Substitutions in an antibody Fv against non-specific lipid-transfer protein-like 1

Target, Caenorhabditis elegans non-specific lipid-transfer protein-like 1: MAFKSDVIFEEIKERIATDKEMVKKVGTSFRMTIAGADGKTKVWTIDAKSDTPYVGDDSSRPVEIEINIKDSDFIAIAAGKMKPDQAFMQGKMKLKGNIAKAMKLRTILDPKMLKAKL

Starting Fv, numbered sequentially along each chain: VH: EVQLVESGGGLVQPGGSLRLSCAASGFDSDDIVMNWVRQAPGKGLEWVSWILPIYGSIYYADSVKGRFTISRDNAKNSLSLQMNSLRDEDTAVYYCARGSEDSDNNGMDVWGQGTTVTVSS VL: DIQMTQSPSSVSASVGDRVTITCRASQGIRNYLAWYQQKPGKAPKFLIYAASSLHSGVPSRFSGSGSGTDFTLTISSLQPEDFATYYCLQLWTVPYTFGGGTKVEIK

Modelled complex:
Amino acid sequence: MAFKSDVIFEEIKERIATDKEMVKKVGTSFRMTIAGADGKTKVWTIDAKSDTPYVGDDSSRPVEIEINIKDSDFIAIAAGKMKPDQAFMQGKMKLKGNIAKAMKLRTILDPKMLKAKL
Amino acid sequence: EVQLVESGGGLVQPGGSLRLSCAASGFDSDDIVMNWVRQAPGKGLEWVSWILPIYGSIYYADSVKGRFTISRDNAKNSLSLQMNSLRDEDTAVYYCARGSEDSDNNGMDVWGQGTTVTVSS
Amino acid sequence: DIQMTQSPSSVSASVGDRVTITCRASQGIRNYLAWYQQKPGKAPKFLIYAASSLHSGVPSRFSGSGSGTDFTLTISSLQPEDFATYYCLQLWTVPYTFGGGTKVEIK
């Protein structure tokens, strides 16, 4: 029922609220559509571009990058078992928008920062 | 001054191989998407492949996937396209083109002169 | 994949005419659309980025409009040097795809 990635997004939310250096380094915004095993999806917005950084379910915020990925593949990235660019090249992560900006996802999904929450 | 110069085109038989090169000067290509685009005689433009060298991210058009390999030599600031199992429909002028450095500009803003590949019996 | 449909495939016009070229995407691409001009035997020349922004050095008679799926390139007063083929390119998602081109011929 719950998406396994939820705990990772909650950690990202805390980091965006407290780590101004990370927000500046990322400097873009994402809509993450997570596909569950049951065929349902969950949508998260990560906004590290605007003056009011945000992580949550408010899909009315404009974003620069759209990403589609399975819950299991997202967890694999957060665990360090797969890199975002490898997931993209293997077709496991679908990207829309500027590709160079999209690769800032590597800063957000750094396993060194997220592995403790798995 | 930003320049891209392609080389390595020529005449080859079906099933053969060629390696194209693109020498880049006047900019650092590590953090810029680099593209190959081709144009068959009398036809439109077809995007072939890109690489974002800093991450090693690569994508191919379906028409060339498994036969072409894009790569980059950081020391020479050059881009390569290894073309194997060539077919008649691969006959084209091949251009290298760089993506824009401007985050608000998503186009290919600098193009080389092109190099001609002819696949013929 | 996103299909880009350009129309017309060719147009014959006189110097001074307004020429309009359209490009339609099979799905929304926001403003991730570029326009290129290509003369015979030459590499494409960058005209417009982000659907409507004029690239440096491009004459102001060129303009672009649209967002989503429907895009237009306009030449407000056709000049003899505008004889060329024009291509749109979507840059929203891979694979990147060009329109089929529009050949502009001067009468």
């Amino acid at each position: 029922m719950a998406f396994k990635s939820d705990v990772i997004f909650e950690e990202i939310k805390e980091r965006i609220a407290t780590d101004k250096e990370m927000v500046k380094k990322v400097g873009t915004s994402f809509r993450m559509t997570i596909a569950g095993a049951d065929g349902k999806t969950k949508v998260w917005t990560i906004d590290a571009k605007s003056d009011t950084p945000y992580v949550g379910d408010d899909s009315s915020r404009p974003v620069e990058i759209e990403i589609n990925i399975k819950d299991s593949d997202f967890i694999a990235i957060a665990a360090g078992k797969m890199k975002p660019d490898q997931a993209f090249m293997q077709g496991k992560m679908k990207l829309k928008g500027n590709i160079a900006k999209a690769m800032k996802l590597r800063t957000i999904l750094d396993p060194k920062m997220l592995k403790a929450k798995l | 001054e930003v320049q891209l110069v392609e080389s390595g085109g020529g005449l080859v038989q079906p099933g053969g191989s060629l390696r194209l090169s693109c020498a880049a000067s006047g900019f650092d290509s590590d953090d810029i998407v680099m593209n190959w685009v081709r144009q068959a005689p009398g036809k439109g433009l077809e995007w072939v492949s890109w690489i974002l060298p800093i991450y090693g991210s690569i994508y191919y058009a379906d028409s060339v996937k498994g036969r072409f390999t894009i790569s980059r030599d950081n020391a020479k600031n050059s881009l390569s396209l290894q073309m194997n199992s060539l077919r008649d429909e691969d006959t084209a002028v091949y251009y290298c083109a760089r993506g824009s450095e401007d985050s608000d500009n998503n186009g290919m803003d600098v193009w080389g002169q092109g190099t001609t590949v002819t696949v013929s019996s | 994949d996103i299909q880009m449909t350009q129309s017309p495939s060719s147009v014959s016009a006189s110097v001074g005419d307004r020429v309009t070229i359209t490009c339609r995407a099979s799905q929304g691409i926001r403003n991730y659309l570029a326009w290129y001009q290509q003369k015979p035997g030459k590499a494409p020349k960058f005209l417009i980025y982000a659907a409507s922004s004029l690239h440096s050095g491009v004459p102001s008679r060129f303009s672009g409009s649209g967002s989503g799926t429907d895009f237009t390139l306009t030449i407000s007063s056709l000049q003899p040097e505008d004889f060329a083929t024009y291509y749109c390119l979507q840059l929203w998602t891979v694979p990147y795809t060009f329109g089929g081109g529009t050949k502009v011929e001067i009468k």

All structures are computational predictions, and all outcomes are calculated from their interfaces rather than measured.

1. Heavy-chain Leu52 to Phe, Ile58 to Lys and Ser103 to Pro are made in the starting Fv, the initial baseline. Leu52 rests against target Ala100, while Ile58 only grazes target Met89, and Ser103 target Asn98 and Lys101. In this variant, predicted binding is far weaker than in the baseline. No reliable complex emerges. Phenylalanine may crowd Ala100, but the three effects cannot be separated.

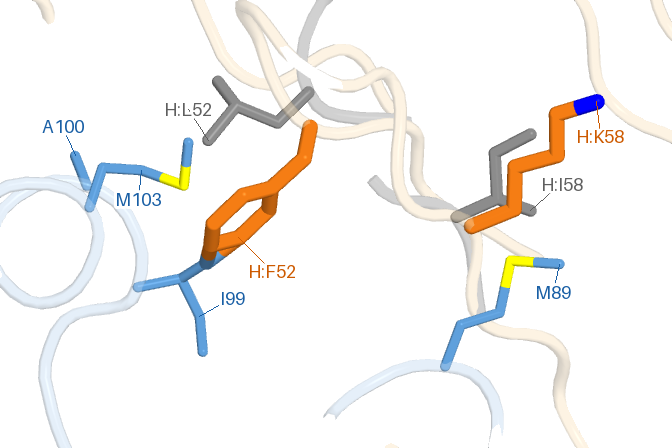
Heavy-chain Leu52 to Phe and Ile58 to Lys (old side chains gray, new orange), with target Met89, Ile99, Ala100 and Met103 (blue). Dashes in these pictures mark polar contacts in a single prediction; the description keeps to bonds found in a majority of the models.

2. Heavy-chain Trp50 to Phe shrinks a ring lying against target Phe88 and Ile99, and heavy-chain Gly56 to Trp adds one near target Met89. The variant will presumably bind about as well as the baseline. Phe50 keeps both partners, and Trp56 reaches target Asp85, Met103 and Arg106. Heavy-chain Leu52 and Tyr55 lose their packing, so gains and losses probably cancel.

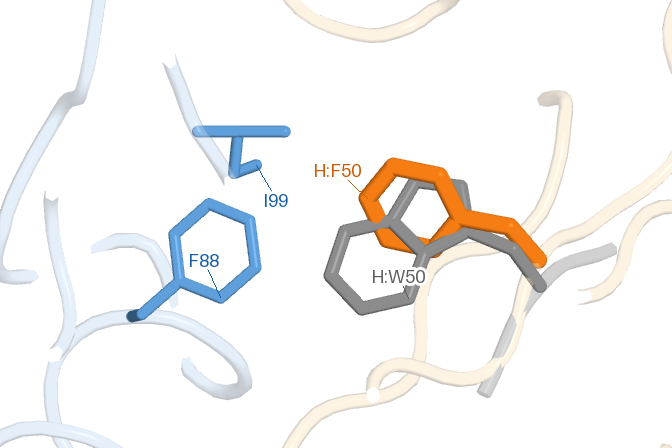
Heavy-chain Trp50 to Phe, with target Phe88 and Ile99.

3. Heavy-chain Tyr55 to Phe removes the hydroxyl from a ring touching target Met103 and Arg106, and light-chain Val94 to Phe enlarges a residue touching target Phe88. The pair greatly weakens predicted binding. The Fv cannot be placed with confidence. One possibility is that light-chain position 94 lacks room for a ring.

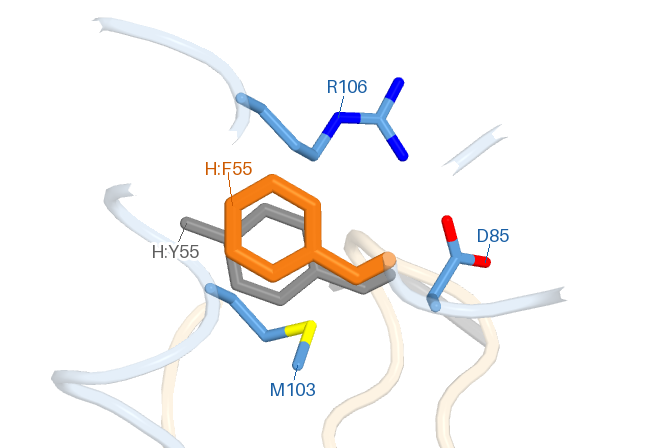
Heavy-chain Tyr55 to Phe, with target Asp85, Met103 and Arg106.

4. The binder is changed by heavy-chain Tyr55 to Glu and light-chain Trp92 to Glu. Tyr55 contacts target Met103 and Arg106; Trp92 covers target Glu66, Lys96 and Gly97, with a backbone-to-backbone hydrogen bond to Gly97. What follows for computed binding is little net change. Glu92 has no stable partner, while the Glu55 backbone bonds to Arg106. The Fv shifts, bringing heavy-chain Trp50 and Leu52 onto target Met89, which may offset the lost aromatic contacts.

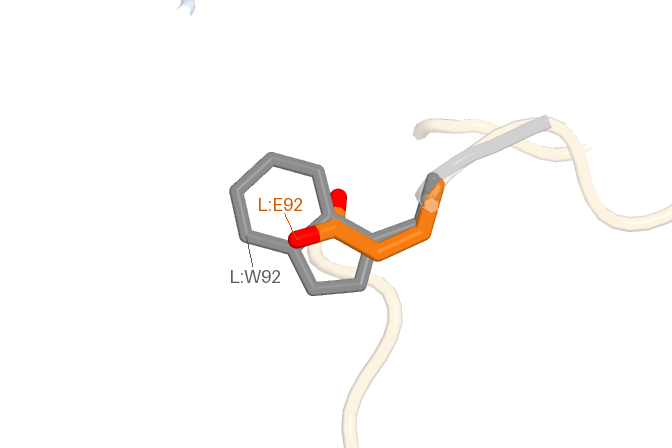
Light-chain Trp92 to Glu, with the baseline overlaid on the variant's pose.

5. Light-chain Tyr32 to Lys replaces a ring lying on target Gly97. Light-chain Thr93 to Ala trims a residue that touches target Lys96 and hydrogen-bonds to the backbone of target Leu95. In the modelled complex, the variant binds far less favorably than the baseline. Its placement is uncertain, though lost packing and an added positive charge near a lysine-bearing surface are plausible causes.

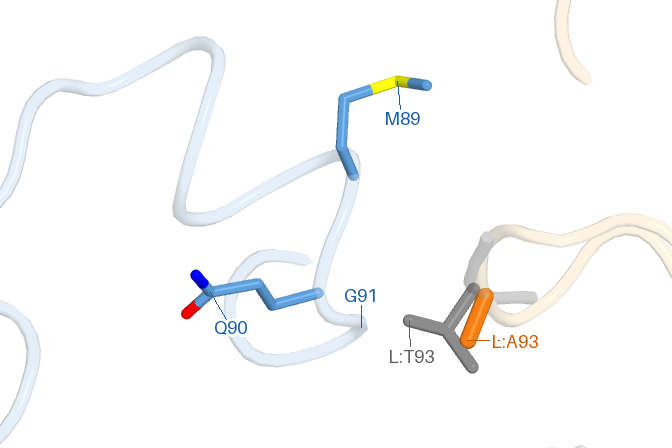
Light-chain Thr93 to Ala, overlaid in the variant's pose, with target Met89, Gln90 and Gly91.

6. Heavy-chain Ser57 to Met lengthens a residue that scarcely reaches target Asp85, Met89 and Met103. Light-chain Arg30 to Lys alters one that forms a salt bridge with target Glu66 and bonds to the backbone of target Val63. Given both substitutions, the variant is expected to far surpass the baseline in binding, and it becomes the new baseline. Met57 packs against target Asp85, Phe88, Ile99 and Met103, while Lys30 keeps both polar interactions. Flexible, nonpolar methionine probably fills a largely hydrophobic patch that serine leaves open, although it is not tested alone.

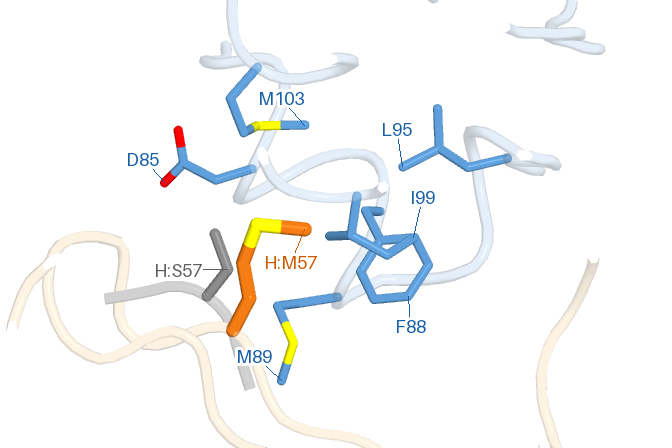
Heavy-chain Ser57 to Met, with target Asp85, Phe88, Ile99 and Met103.

7. Heavy-chain Trp50 to Phe and Met57 to Val shrink two residues that share target Phe88 and Ile99, with Met57 also touching Asp85 and Met103. In this variant, predicted binding is about as strong as in the baseline. Val57 retains only Phe88 and Met103. Neighbors may compensate, since heavy-chain Leu52 now meets Ile99 and light-chain Val94 meets Phe88.

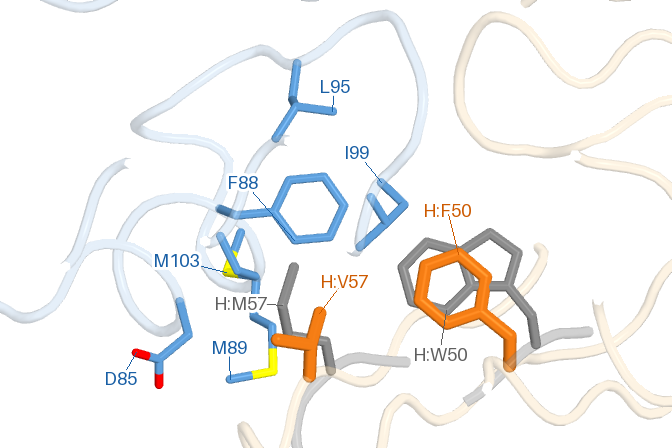
Heavy-chain Met57 to Val and Trp50 to Phe, with target Asp85, Phe88, Ile99 and Met103.

8. Heavy-chain Met57 to Leu alters the residue on the hydrophobic patch, and heavy-chain Ser103 to Pro replaces one whose backbone bonds to target Lys101. Binding will presumably be on par with the baseline. Leu57 keeps methionine's partners and adds target Met89, while Pro103 loses the hydrogen bond. The patch appears to accept several nonpolar shapes.

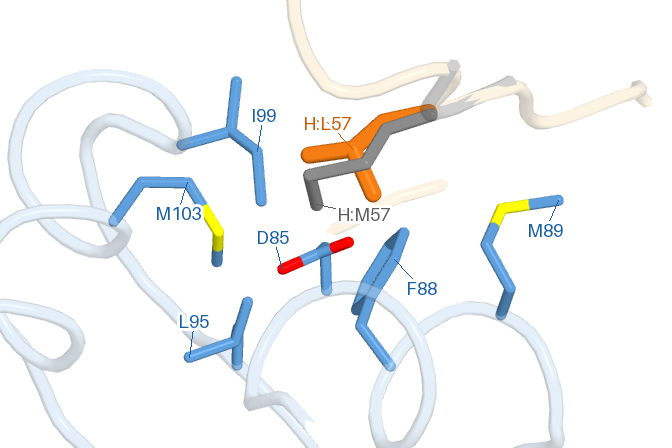
Heavy-chain Met57 to Leu, with target Phe88, Met89, Ile99 and Met103.

9. Heavy-chain Gly56 to Ile and light-chain Tyr96 to Leu change residues that only brush target Met89 and Ile99, respectively. Together they sharply weaken computed binding. No dependable pose results, and the slight original contacts do not explain the loss. Tyr96 may help support the binding loops where the two chains meet.

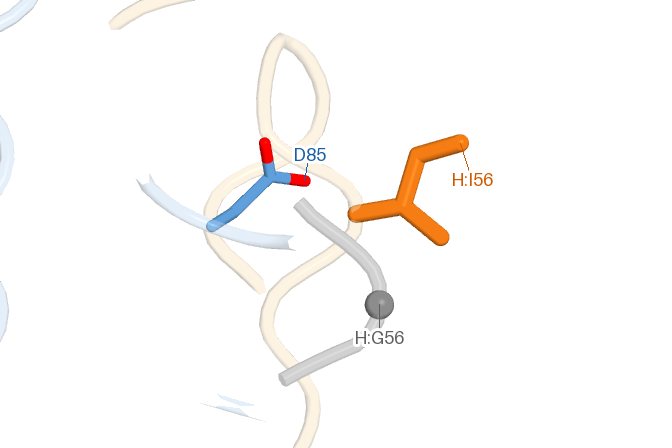
Heavy-chain Gly56 to Ile, with target Asp85.

10. The binder is changed by heavy-chain Tyr55 to Trp, Tyr59 to Trp and Asn106 to Phe. On the target, Tyr55 contacts Asp85, Met103 and Arg106, Tyr59 grazes Phe88, and Asn106 hydrogen-bonds to Asn98. What follows for predicted binding is severe impairment. The complex is poorly defined. Three larger side chains may overfill the interface, and phenylalanine cannot supply asparagine's side-chain hydrogen bonds.

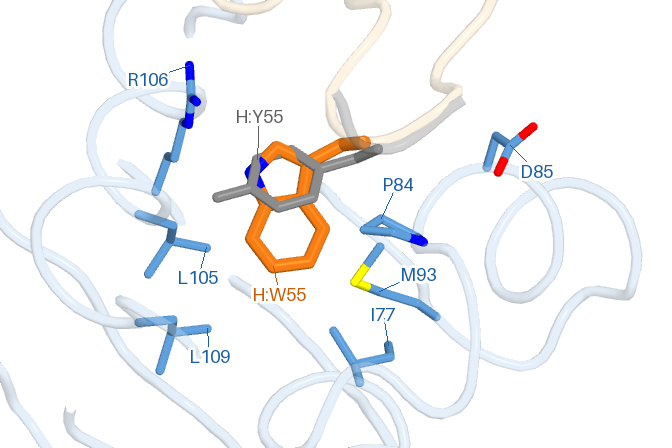
Heavy-chain Tyr55 to Trp, overlaid in the variant's pose, with target Pro84, Asp85, Leu105 and Arg106.

11. Heavy-chain Ile58 to Thr changes a residue skimming target Phe88 and Met89, and light-chain Lys30 to Arg restores the original partner of target Val63 and Glu66. In the modelled complex, the variant binds about as favorably as the baseline. Thr58 stays peripheral, and Arg30 keeps the hydrogen bond and salt bridge. Either basic residue seems adequate, which points to heavy-chain Met57 as the likelier source of the gain in variant 6.

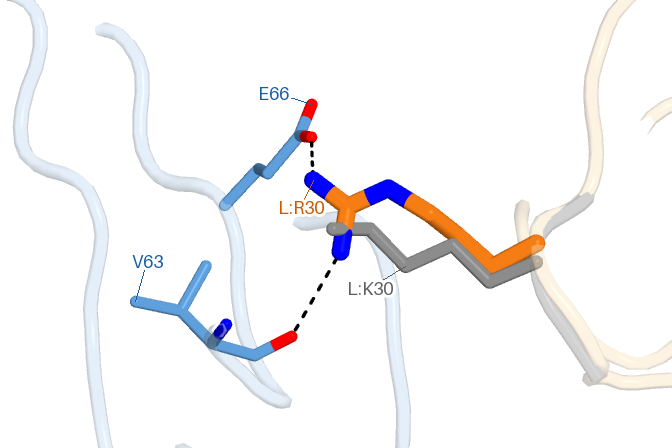
Light-chain Lys30 to Arg, with target Val63 and Glu66.

12. Heavy-chain Tyr55 to Met and Met57 to Lys replace residues that together cover target Asp85, Phe88, Ile99, Met103 and Arg106. Given this pair, the variant is expected to fall far short of the baseline in binding. No trustworthy pose is found. Burying lysine's charge in the hydrophobic patch is a likely cost, though losing the tyrosine may contribute.

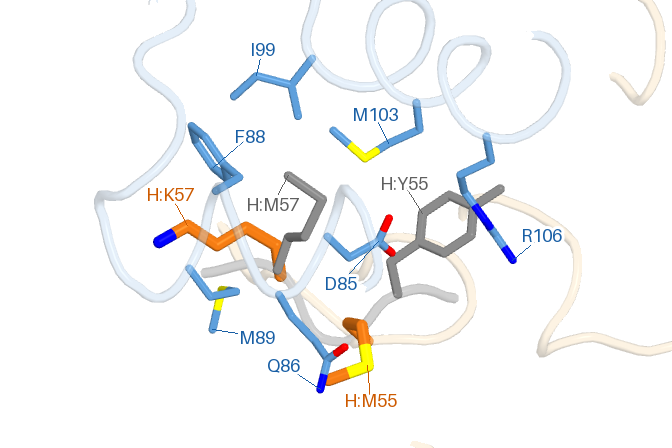
Heavy-chain Met57 to Lys and Tyr55 to Met, with target Asp85, Phe88, Ile99, Met103 and Arg106.

13. Heavy-chain Ser103 to Trp enlarges the residue bonded to target Lys101, and light-chain Thr93 to Gln extends one that now only grazes target Leu95 and Lys96. In this variant, computed binding is much weaker than in the baseline. Trp103 lies against target Gly27 and Lys101, and Gln93 against Lys96, while heavy-chain Leu52 leaves target Ala100. These changes, mostly added contacts, do not account for the decline.

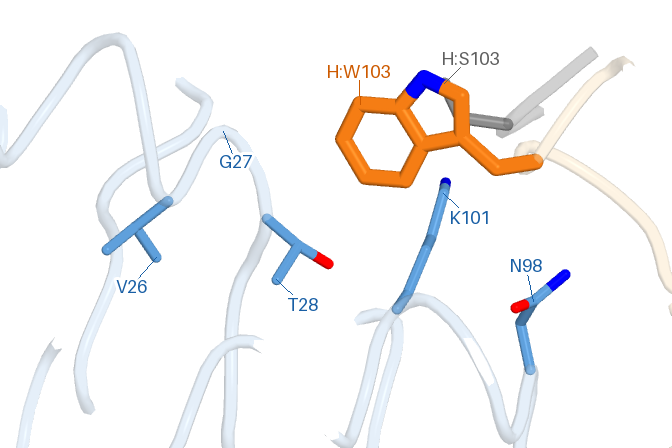
Heavy-chain Ser103 to Trp, with target Gly27, Asn98 and Lys101.

14. Heavy-chain Trp50 to Glu and Met57 to Val alter two residues seated on target Phe88 and Ile99. The variant will presumably bind far more weakly than the baseline. It has no reliable placement. Since Val57 is tolerated alongside Phe50 in variant 7, the probable cause is glutamate, which puts a charge where a ring covered nonpolar surface.

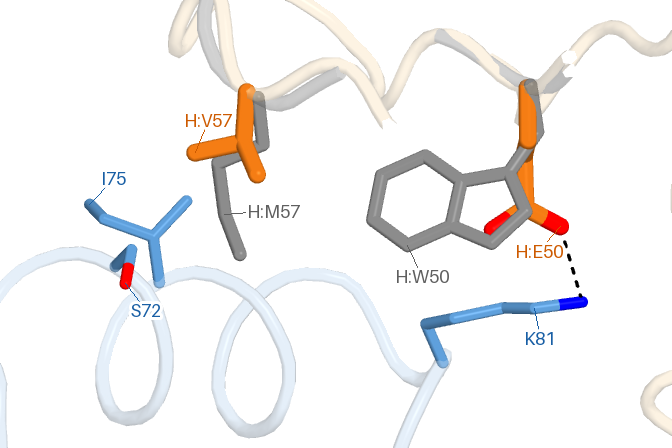
Heavy-chain Met57 to Val and Trp50 to Glu, overlaid in the variant's pose, with target Ser72, Ile75 and Lys81.

15. Heavy-chain Tyr55 to Asp, Gly56 to Trp and Asp104 to Glu are combined. On the target, Tyr55 touches Asp85, Met103 and Arg106, Gly56 brushes Met89, and Asp104 forms salt bridges with Lys49 and Lys101. The combination weakens predicted binding. Asp55 gains a salt bridge with Arg106, but Trp56 makes little contact and Glu104 loses both lysine partners. Those bridges may depend on aspartate's shorter reach as well as its charge.

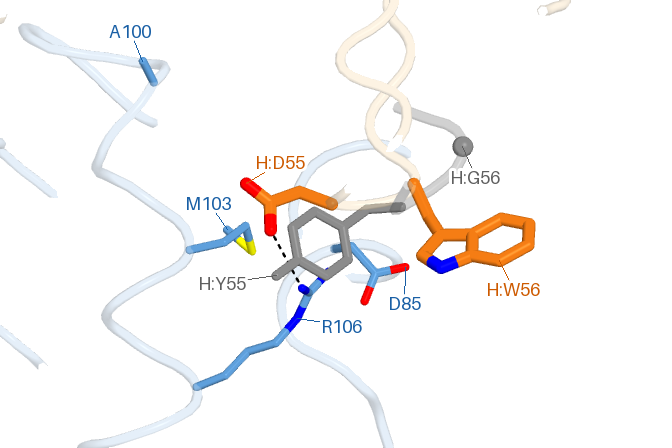
Heavy-chain Tyr55 to Asp and Gly56 to Trp, with target Asp85, Ala100, Met103 and Arg106.

16. The binder is changed by heavy-chain Ser103 to Trp, at the bond to target Lys101, and light-chain Trp92 to Ser, over target Glu66, Lys96 and Gly97. What follows is a large loss of modelled binding. The pose is unresolved. Removing the Trp92 ring may matter, but variant 4 tolerates its loss, and the similar decline in variant 13 casts suspicion on Trp103.

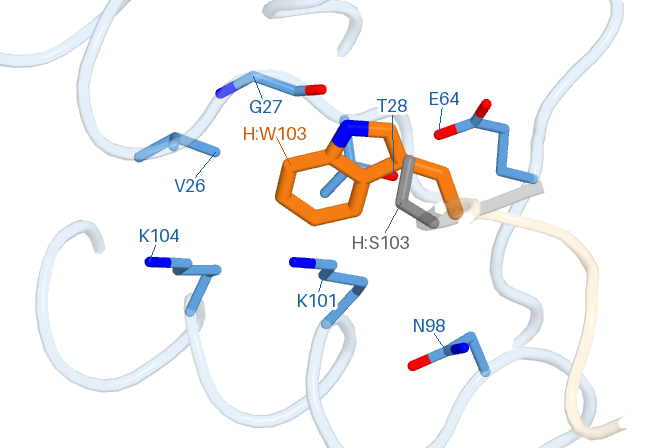
Heavy-chain Ser103 to Trp, overlaid in the variant's pose, with target Gly27, Asn98, Lys101 and Lys104.

17. Heavy-chain Ser103 to Glu and light-chain Thr93 to Glu replace, respectively, the residue bonded to target Lys101 and the one grazing target Leu95 and Lys96. In the modelled complex, the variant binds slightly more favorably than the baseline, and both substitutions are carried forward. Glu93 packs against Lys96 and forms a salt bridge with it, while the Glu103 backbone bonds to target Asn98. Acidic side chains probably complement this lysine-rich surface.

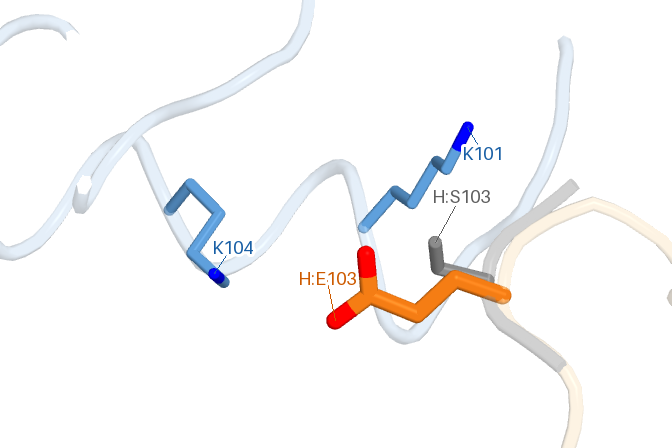
Heavy-chain Ser103 to Glu, with target Lys101 and Lys104.

18. Heavy-chain Ile58 to Thr and Asn105 to Ile accompany light-chain Val94 to Asn. Ile58 skims target Phe88 and Met89, and the others have no persistent target contact. Given these substitutions, the variant is expected to slightly surpass the baseline in binding, and it replaces that baseline. Thr58 remains marginal, Ile105 has no stable partner and Asn94 just reaches target Ile99. Heavy-chain Asn106 gains a hydrogen bond to target Asn98 as light-chain Tyr32 loses packing, so the contacts offer no clear explanation.

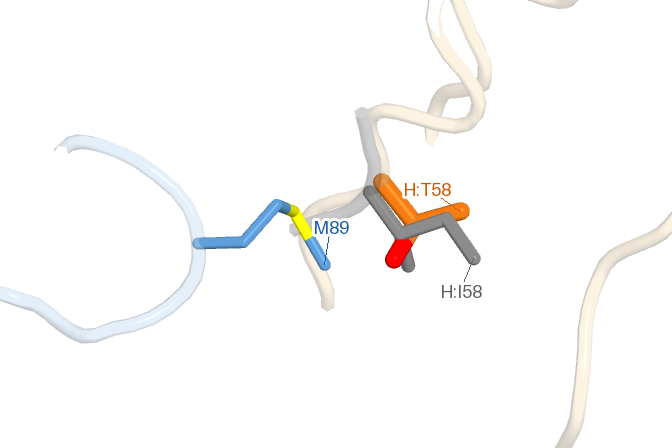
Heavy-chain Ile58 to Thr, with target Met89.

19. Heavy-chain Gly56 to Val and Thr58 to Val change two residues in light contact with target Met89, with Thr58 also grazing Phe88. In this variant, predicted binding is about as strong as in the baseline, which is retained. Val58 settles against Met89, but heavy-chain Met57 loses target Ile99, perhaps trading one nonpolar contact for another.

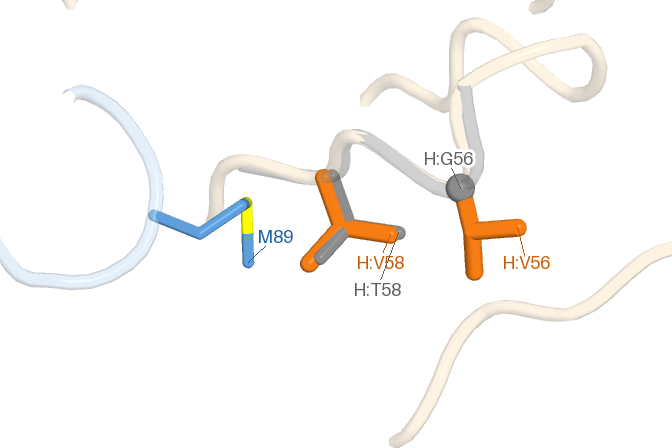
Heavy-chain Thr58 to Val and Gly56 to Val, with target Met89.

Variant 18 is the best design overall, with a confidently modelled interface and far better predicted binding than the starting Fv. It carries heavy-chain Met57, Thr58, Glu103 and Ile105, and light-chain Lys30, Glu93 and Asn94.

Final sequence: VH: EVQLVESGGGLVQPGGSLRLSCAASGFDSDDIVMNWVRQAPGKGLEWVSWILPIYGMTYYADSVKGRFTISRDNAKNSLSLQMNSLRDEDTAVYYCARGSEDEDINGMDVWGQGTTVTVSS VL: DIQMTQSPSSVSASVGDRVTITCRASQGIKNYLAWYQQKPGKAPKFLIYAASSLHSGVPSRFSGSGSGTDFTLTISSLQPEDFATYYCLQLWENPYTFGGGTKVEIK

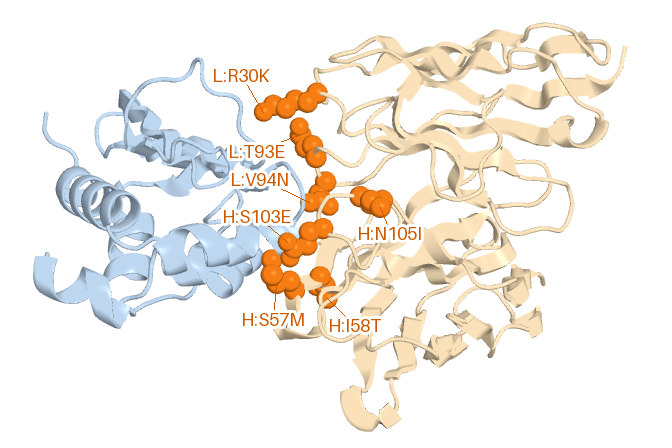
The final complex, with the target pale blue, the binder pale orange and side chains that differ from the start as orange spheres.

The predictions chiefly favor nonpolar coverage of the target's helical patch of Phe88, Met89, Ile99 and Met103. Heavy-chain position 57 suits methionine, with leucine or valine tolerated, and heavy-chain position 50 suits tryptophan or phenylalanine. Heavy-chain Leu52, Tyr55 and Tyr59 complete this packing and extend it to target Ala100 and Arg106.

Beyond that patch, they favor complementary charges: heavy-chain Asp104 facing target Lys49 and Lys101, heavy-chain Glu103 facing target Lys104, light-chain Glu93 facing target Lys96, and lysine or arginine at light-chain position 30 facing target Glu66. Light-chain Tyr32 and Trp92 and heavy-chain Asn106 add hydrogen bonds to the target's loops.

They disfavor glutamate at heavy-chain position 50 and, less certainly, lysine at heavy-chain 57, tryptophan at heavy-chain 103 and larger rings at heavy-chain 52, 55, 59 and 106 or light-chain 94. Replacing heavy-chain Asp104 or light-chain Tyr32 or Tyr96 also accompanies weaker predicted binding. Because every variant combines substitutions, these preferences at single positions remain inferences.